Biochemist: The target is a bacterial DUF3037 domain-containing protein: MSDATAPAWSAYSFAVLKVVPHPHLGIGVPVGVLLHARTKDFLGIQLLVDADELKARCVVRDLELLGRYLEGIRAICEGVADAGPVALAPPSERFHWLTAPRSDVIQSGPVHAGLCLNPAEALAELFAVHVRGEEVRSEPRIS

The starting design is a 67-residue minibinder: SLEDKLKELLDFINNAKTKKEYKEAMKKGNEIVKEYYKMKPEEITEEIYRLAWEIMEKLFLIYVLHN

Predicted structure:
Amino acid sequence: MSDATAPAWSAYSFAVLKVVPHPHLGIGVPVGVLLHARTKDFLGIQLLVDADELKARCVVRDLELLGRYLEGIRAICEGVADAGPVALAPPSERFHWLTAPRSDVIQSGPVHAGLCLNPAEALAELFAVHVRGEEVRSEPRIS
Amino acid sequence: SLEDKLKELLDFINNAKTKKEYKEAMKKGNEIVKEYYKMKPEEITEEIYRLAWEIMEKLFLIYVLHN
Repeated sequence: MSDATAPAWSAYSFAVLKVVPHPHLGIGVPVGVLLHARTKDFLGIQLLVDADELKARCVVRDLELLGRYLEGIRAICEGVADAGPVALAPPSERFHWLTAPRSDVIQSGPVHAGLCLNPAEALAELFAVHVRGEEVRSEPRIS
Repeated sequence: SLEDKLKELLDFINNAKTKKEYKEAMKKGNEIVKEYYKMKPEEITEEIYRLAWEIMEKLFLIYVLHN
């Protein structure tokens, strides 16, 4: 408690990650949020990983393969060297790679900007809103 | 040249079949990406960018499918 420095607002970028089992239909099921706050040196991800919850939300042929894909994305985000060379890139490059347009069963939605005091808390709130469908909680700005 | 190294690595990846070859491909990929990310932006040609991106995509898939 000796730190006299108050947290400062930081810009962040985020994207919702979606399962798109039938790309020709263009409909995606949100399964995660990825957030990058460069000035806080923060790159984080939150994903649905519970197999029953994924099964309830997504119609996919191979749920085990989907889980391995999601874990691979997490490993890249977290910089786990075993996941390959992208994991060794700087956080901004990992965010760029993870959010790039691609034709795959897991796709990123558009990148959005925001401001936060704590990027980990912003990530959790965005996941609750965009993936779990929770309502935005009352905030000083709201009230 | 870095372009030649990337082409050779991509060929190795495309022909890899065994877990030993997958581990070697991953090791080579991790080594070459360090060189790639040290390049100045003006040195990154469209072909180098394309090759590096393809290598990164293929090695990610190796991790997902075979690890």

Where does it sit?

Structural biologist: Its second and third helices cover a mostly helical target surface that includes Tyr69, Ile76, Pro85 and Trp97. All structures and binding effects here are computed and await experimental confirmation. Each candidate is compared with the parent sequence, the best design so far.

Biochemist: What happens to binding with Phe60Asp?

Structural biologist: Phe60 rests against target Tyr69, Gly72, Ile73, Ile76 and Trp97. Predicted binding falls sharply. Aspartate only grazes Ile76 and Trp97, and binder Glu57 loses its salt bridge to target Arg102. Burying a charge in this nonpolar patch is probably costly.

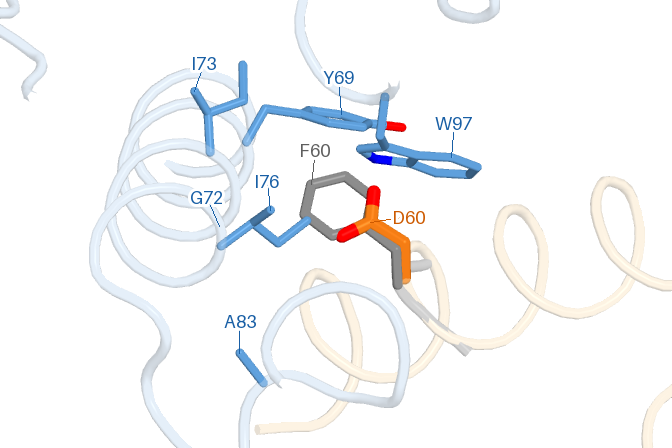
Phe60Asp, old side chain gray and new orange, with target residues including Tyr69, Ile76 and Trp97 in blue. Only one of the repeated predictions is pictured each time, with dashes for its possible hydrogen bonds; the discussion ignores those that don't recur across predictions.

Biochemist: Is Tyr37Phe a gain, a loss or neutral?

Structural biologist: Tyr37 touches target Ala89, Pro90 and Glu93. It's a predicted gain, so this becomes the parent sequence. Phenylalanine keeps Ala89 and Glu93, while binder Met56 reaches target Trp97. The ring may be easier to bury without its hydroxyl.

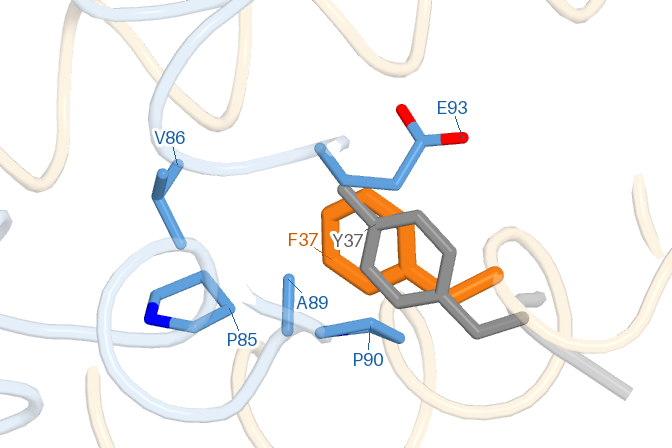
Tyr37Phe beside target Ala89, Pro90 and Glu93.

Biochemist: Should Leu59Ala with Phe60His be adopted or avoided?

Structural biologist: Leu59 meets target Pro85, and Phe60 fills the nonpolar patch. Avoided, as modelled binding drops steeply. Alanine still meets Pro85, but histidine retains only target Gly72 and Trp97. Its smaller, more polar ring may fit poorly, though either swap could contribute.

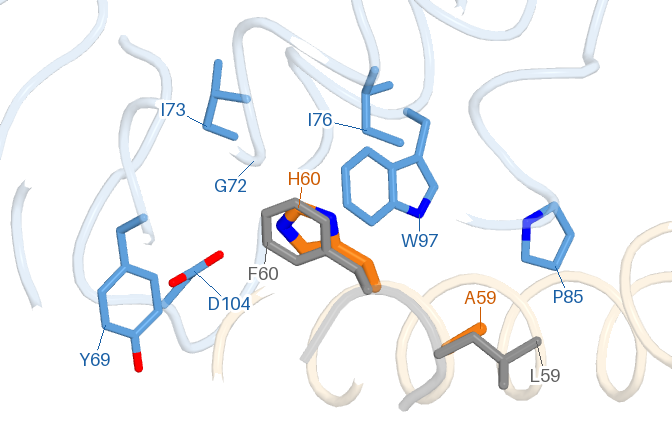
Leu59Ala and Phe60His with target Gly72, Pro85 and Trp97.

Biochemist: What does Gly29Leu plus Met56Trp do?

Structural biologist: Gly29 brushes target Pro85, while Met56 lies against target Val86 and Trp97. Expected binding decreases greatly. No reliable pose emerges, so the new contacts are unknown. The added bulk may crowd the interface.

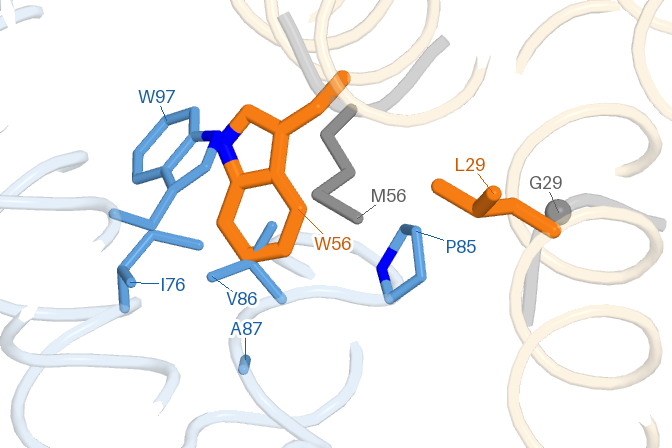
Gly29Leu and Met56Trp laid onto the parent's pose, near target Pro85, Val86 and Trp97.

Biochemist: How would you label Lys28Arg with Lys34Gly?

Structural biologist: Neither lysine makes lasting contact with the target. It's a computed gain, and both swaps enter the parent sequence. Neither replacement makes lasting contact either, so the contacts don't explain it.

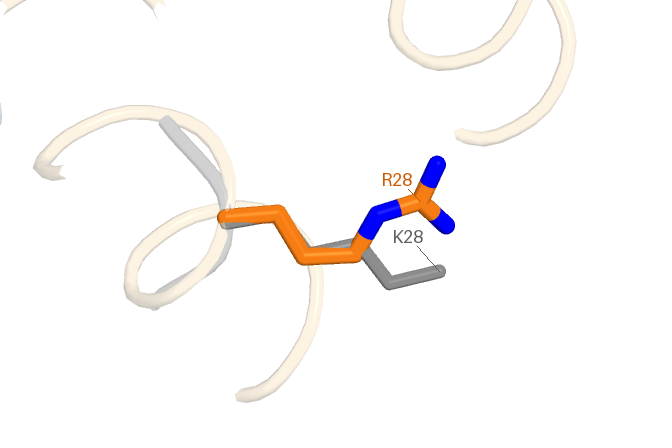
Lys28Arg, with no target residue close enough to draw.

Biochemist: Should I take or leave Leu59Pro?

Structural biologist: Leu59 leans on target Pro85 from the third helix. Leave it, since predicted binding plummets. Proline keeps that contact, but binder Val33, Phe37 and Trp53 each lose a partner, despite new hydrogen bonds elsewhere. Proline probably distorts the helix.

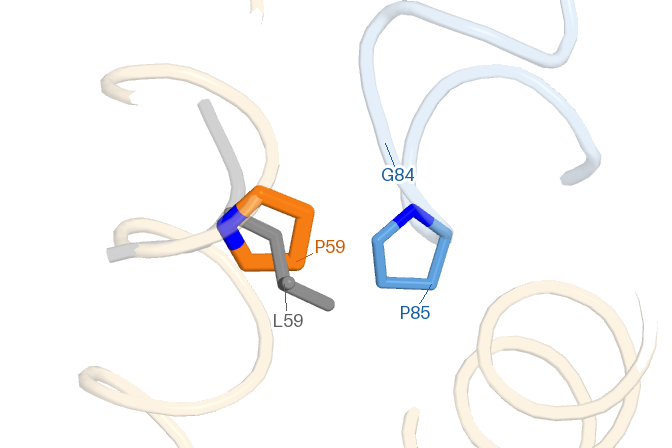
Leu59Pro beside target Gly84 and Pro85.

Biochemist: How does binding respond to Leu65Met?

Structural biologist: Binder Leu65 makes a backbone hydrogen bond to target Arg68. Predicted binding stays about level, and the parent sequence stands. Methionine instead touches the target's own Leu65, perhaps an even trade.

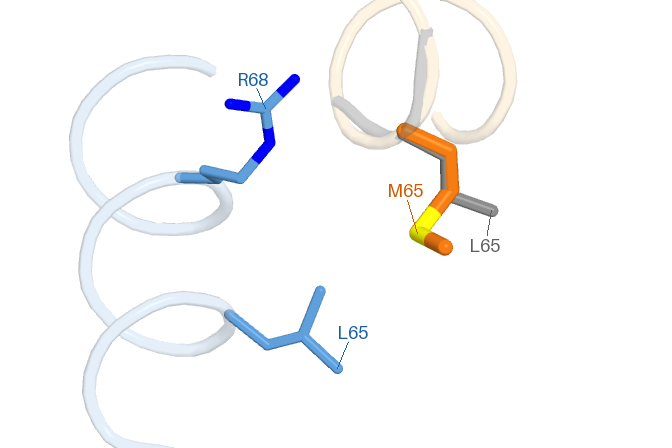
Leu65Met near target Leu65 and Arg68.

Biochemist: Gain, loss or neutral for Glu57Tyr with Tyr63Ile?

Structural biologist: Glu57 now only skims target Trp97 and Arg102, while Tyr63 covers target Gly72, Ala75, Asp82 and Ala83. A modelled loss. Tyr57 engages Trp97 and Arg102 and hydrogen-bonds to target Asp104, but Ile63 keeps only Ala83, and the bond to target Arg68 disappears. Losing the broad ring at 63 may outweigh the additions, though neither swap is isolated.

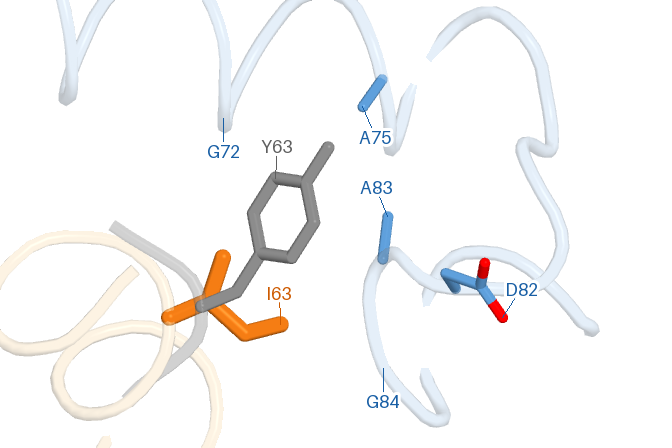
Tyr63Ile with target Gly72, Ala75, Asp82 and Ala83.

Biochemist: Is Asn30Leu one to use or avoid?

Structural biologist: Asn30 sits against target Leu88. Avoid it, as computed binding drops. Leucine shifts to target Gly84 and Pro85, and binder Trp53 loses target His96 and Ala100. The swap may nudge the whole binder out of position.

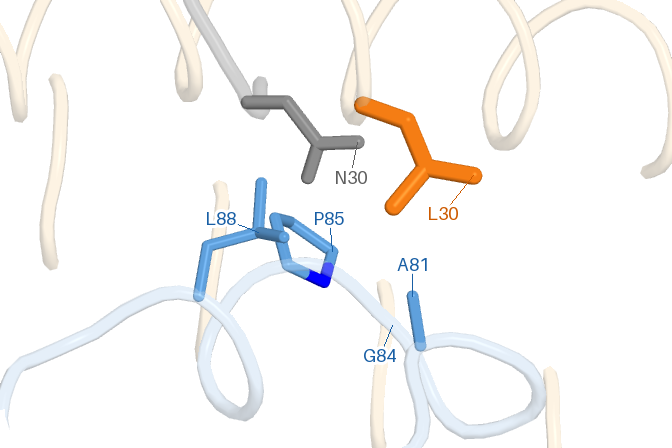
Asn30Leu near target Gly84, Pro85 and Leu88.

Biochemist: What happens with Leu61Ala?

Structural biologist: Leu61 touches target Tyr69. Expected binding hardly moves, and the swap isn't kept. Alanine has no persistent contact, suggesting that the leucine contributes little.

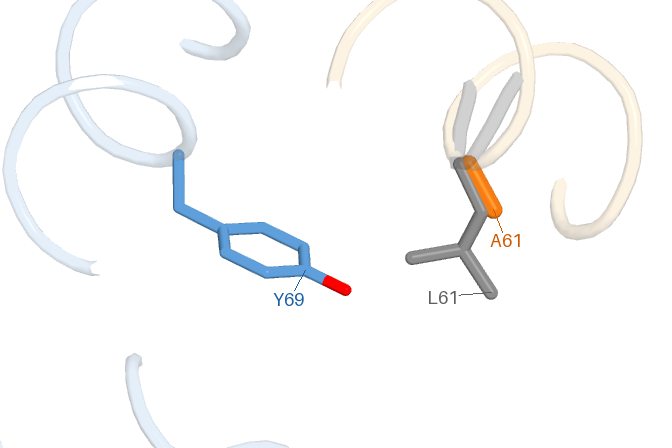
Leu61Ala beside target Tyr69.

Biochemist: How do you classify the candidate with Val33Ala and Phe37Lys?

Structural biologist: Val33 meets target Pro85, and Phe37 now contacts target Val86, Ala89 and Glu93. A predicted loss. Alanine scarcely reaches Pro85, and lysine finds no stable partner, even with Glu93 nearby. Lost nonpolar packing at either position could be responsible.

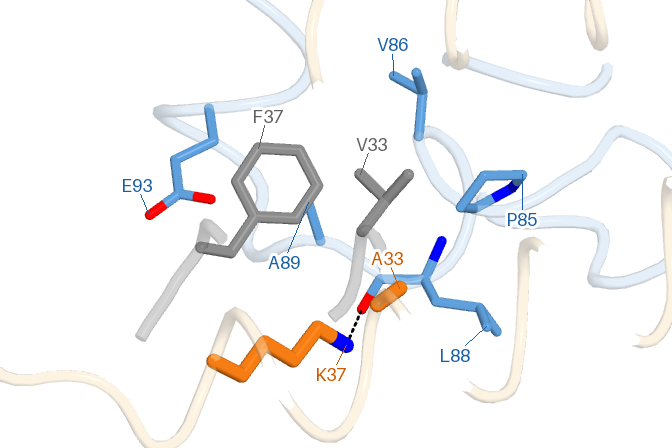
Val33Ala and Phe37Lys with target Pro85, Val86, Ala89 and Glu93.

Biochemist: Should Phe60Val go in or stay out?

Structural biologist: Phe60 spans the patch between target Tyr69 and Trp97. It stays out, with far weaker modelled binding. Valine reaches only target Ile76 and Trp97, so being nonpolar seems insufficient without the ring's reach.

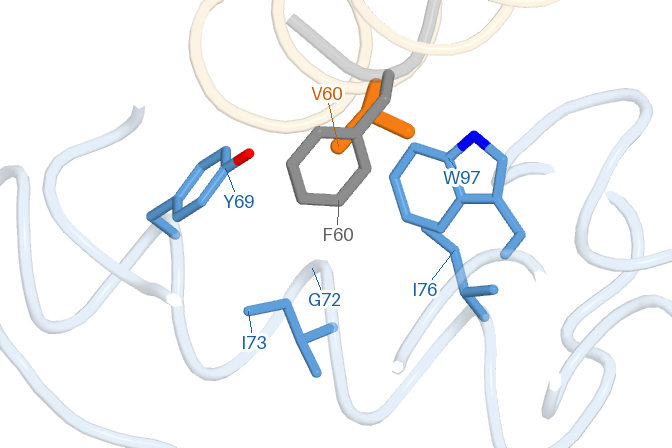
Phe60Val among target Tyr69, Gly72, Ile73, Ile76 and Trp97.

Biochemist: What if Val33Thr and Phe60Ser come together?

Structural biologist: Val33 rests on target Pro85, and Phe60 occupies that same patch. Predicted binding decreases sharply. Threonine preserves its contact, whereas serine holds only target Trp97. Given the other swaps at 60, serine is the likelier cause, though threonine may contribute.

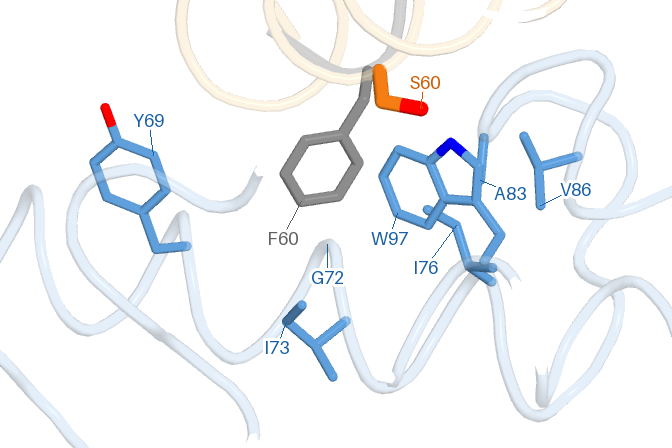
Phe60Ser with target Tyr69, Ile76 and Trp97.

Biochemist: Which label fits Trp53Phe?

Structural biologist: Trp53 lies against target His96, Trp97 and Ala100. Neutral in the predictions, so the parent sequence stays. Phenylalanine keeps His96 and Trp97, and binder Tyr49 gains a hydrogen bond to His96. A smaller aromatic apparently suffices.

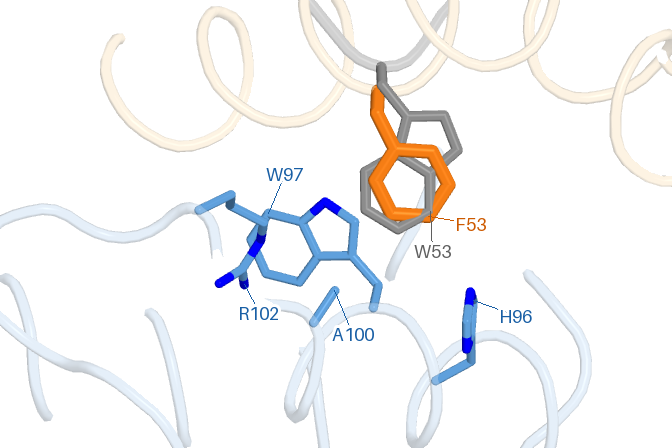
Trp53Phe beside target His96, Trp97 and Ala100.

Biochemist: Would you accept or avoid Val33Phe with Trp53Phe?

Structural biologist: Val33 touches target Pro85, and Trp53 has the partners just described. Avoid it, because computed binding declines. Phe33 still meets Pro85, while Phe53 keeps target Trp97 and Ala100 but loses His96. Since Trp53Phe alone looks neutral, bulk at 33 is the likely problem, at least in this pairing.

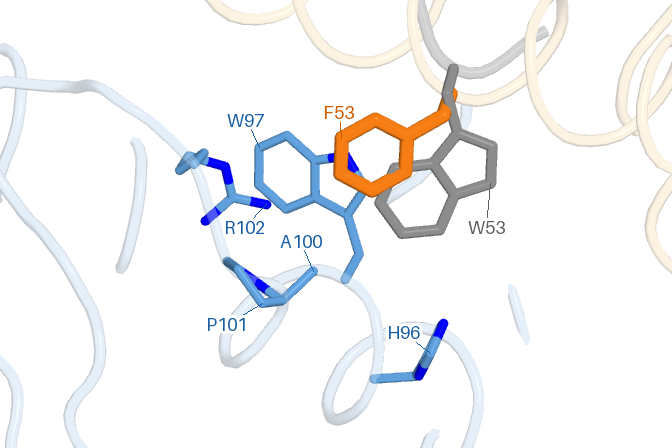
Trp53Phe near target His96, Trp97, Ala100 and Pro101.

Biochemist: What does Met26Glu do to binding?

Structural biologist: Met26 covers target Gly84. Predicted binding decreases. Glutamate lands near target Asp82, and the negative charges probably repel.

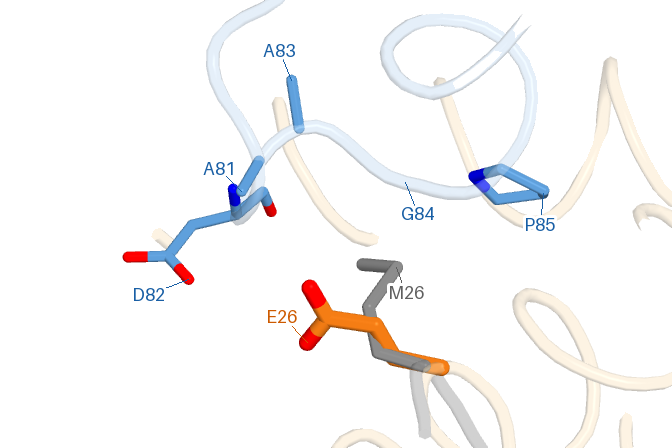
Met26Glu near target Asp82 and Gly84.

Biochemist: Does Gly29Ser count as gain, loss or neutral?

Structural biologist: Gly29 lightly touches target Pro85. A modelled loss. Serine makes fuller contact with Pro85, but there may be too little room for even a small side chain.

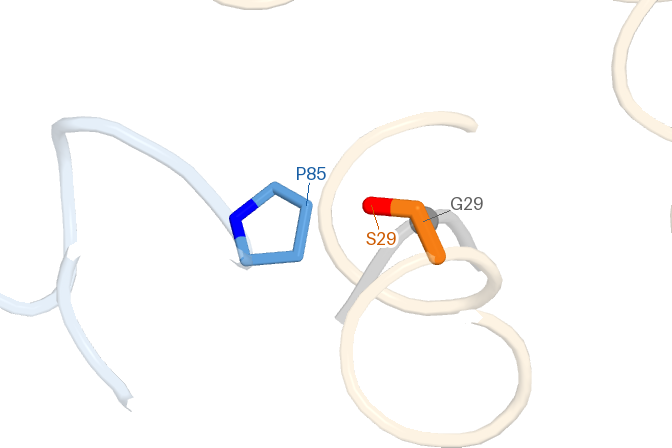
Gly29Ser beside target Pro85.

Biochemist: Which candidate is best overall?

Structural biologist: The one carrying Lys28Arg, Lys34Gly and Tyr37Phe, with a confidently modelled interface and better predicted binding than the start: SLEDKLKELLDFINNAKTKKEYKEAMKRGNEIVGEYFKMKPEEITEEIYRLAWEIMEKLFLIYVLHN

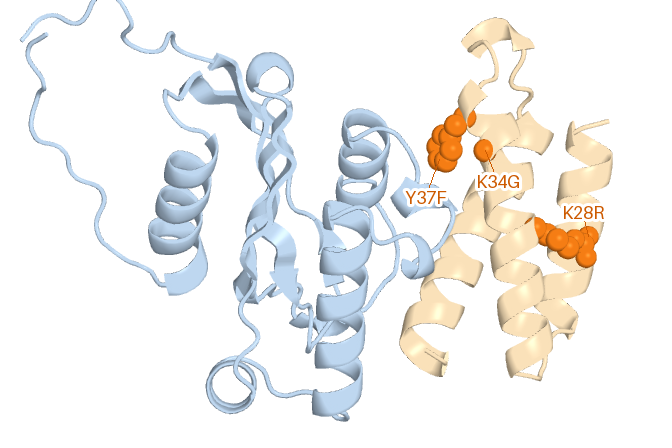
The final complex, target pale blue and binder pale orange, with side chains that differ from the start as orange spheres.

Biochemist: So what does this target want from a binder?

Structural biologist: Above all, the predictions favor a large nonpolar ring at binder position 60, filling the patch around target Tyr69, Ile76 and Trp97. They prefer phenylalanine to tyrosine at 37 and accept tryptophan or phenylalanine at 53. Paired swaps suggest, less firmly, keeping Tyr63's broad ring and the nonpolar Val33 and Met56 at their present size. Positions 61 and 65 look more forgiving.

Facing the target stretch from Gly84 to Leu88, they favor binder Met26, Asn30, Leu59 and the tiny Gly29. They argue against negative charge near target Asp82, added bulk around target Pro85, proline at binder position 59, and small or polar side chains at 60.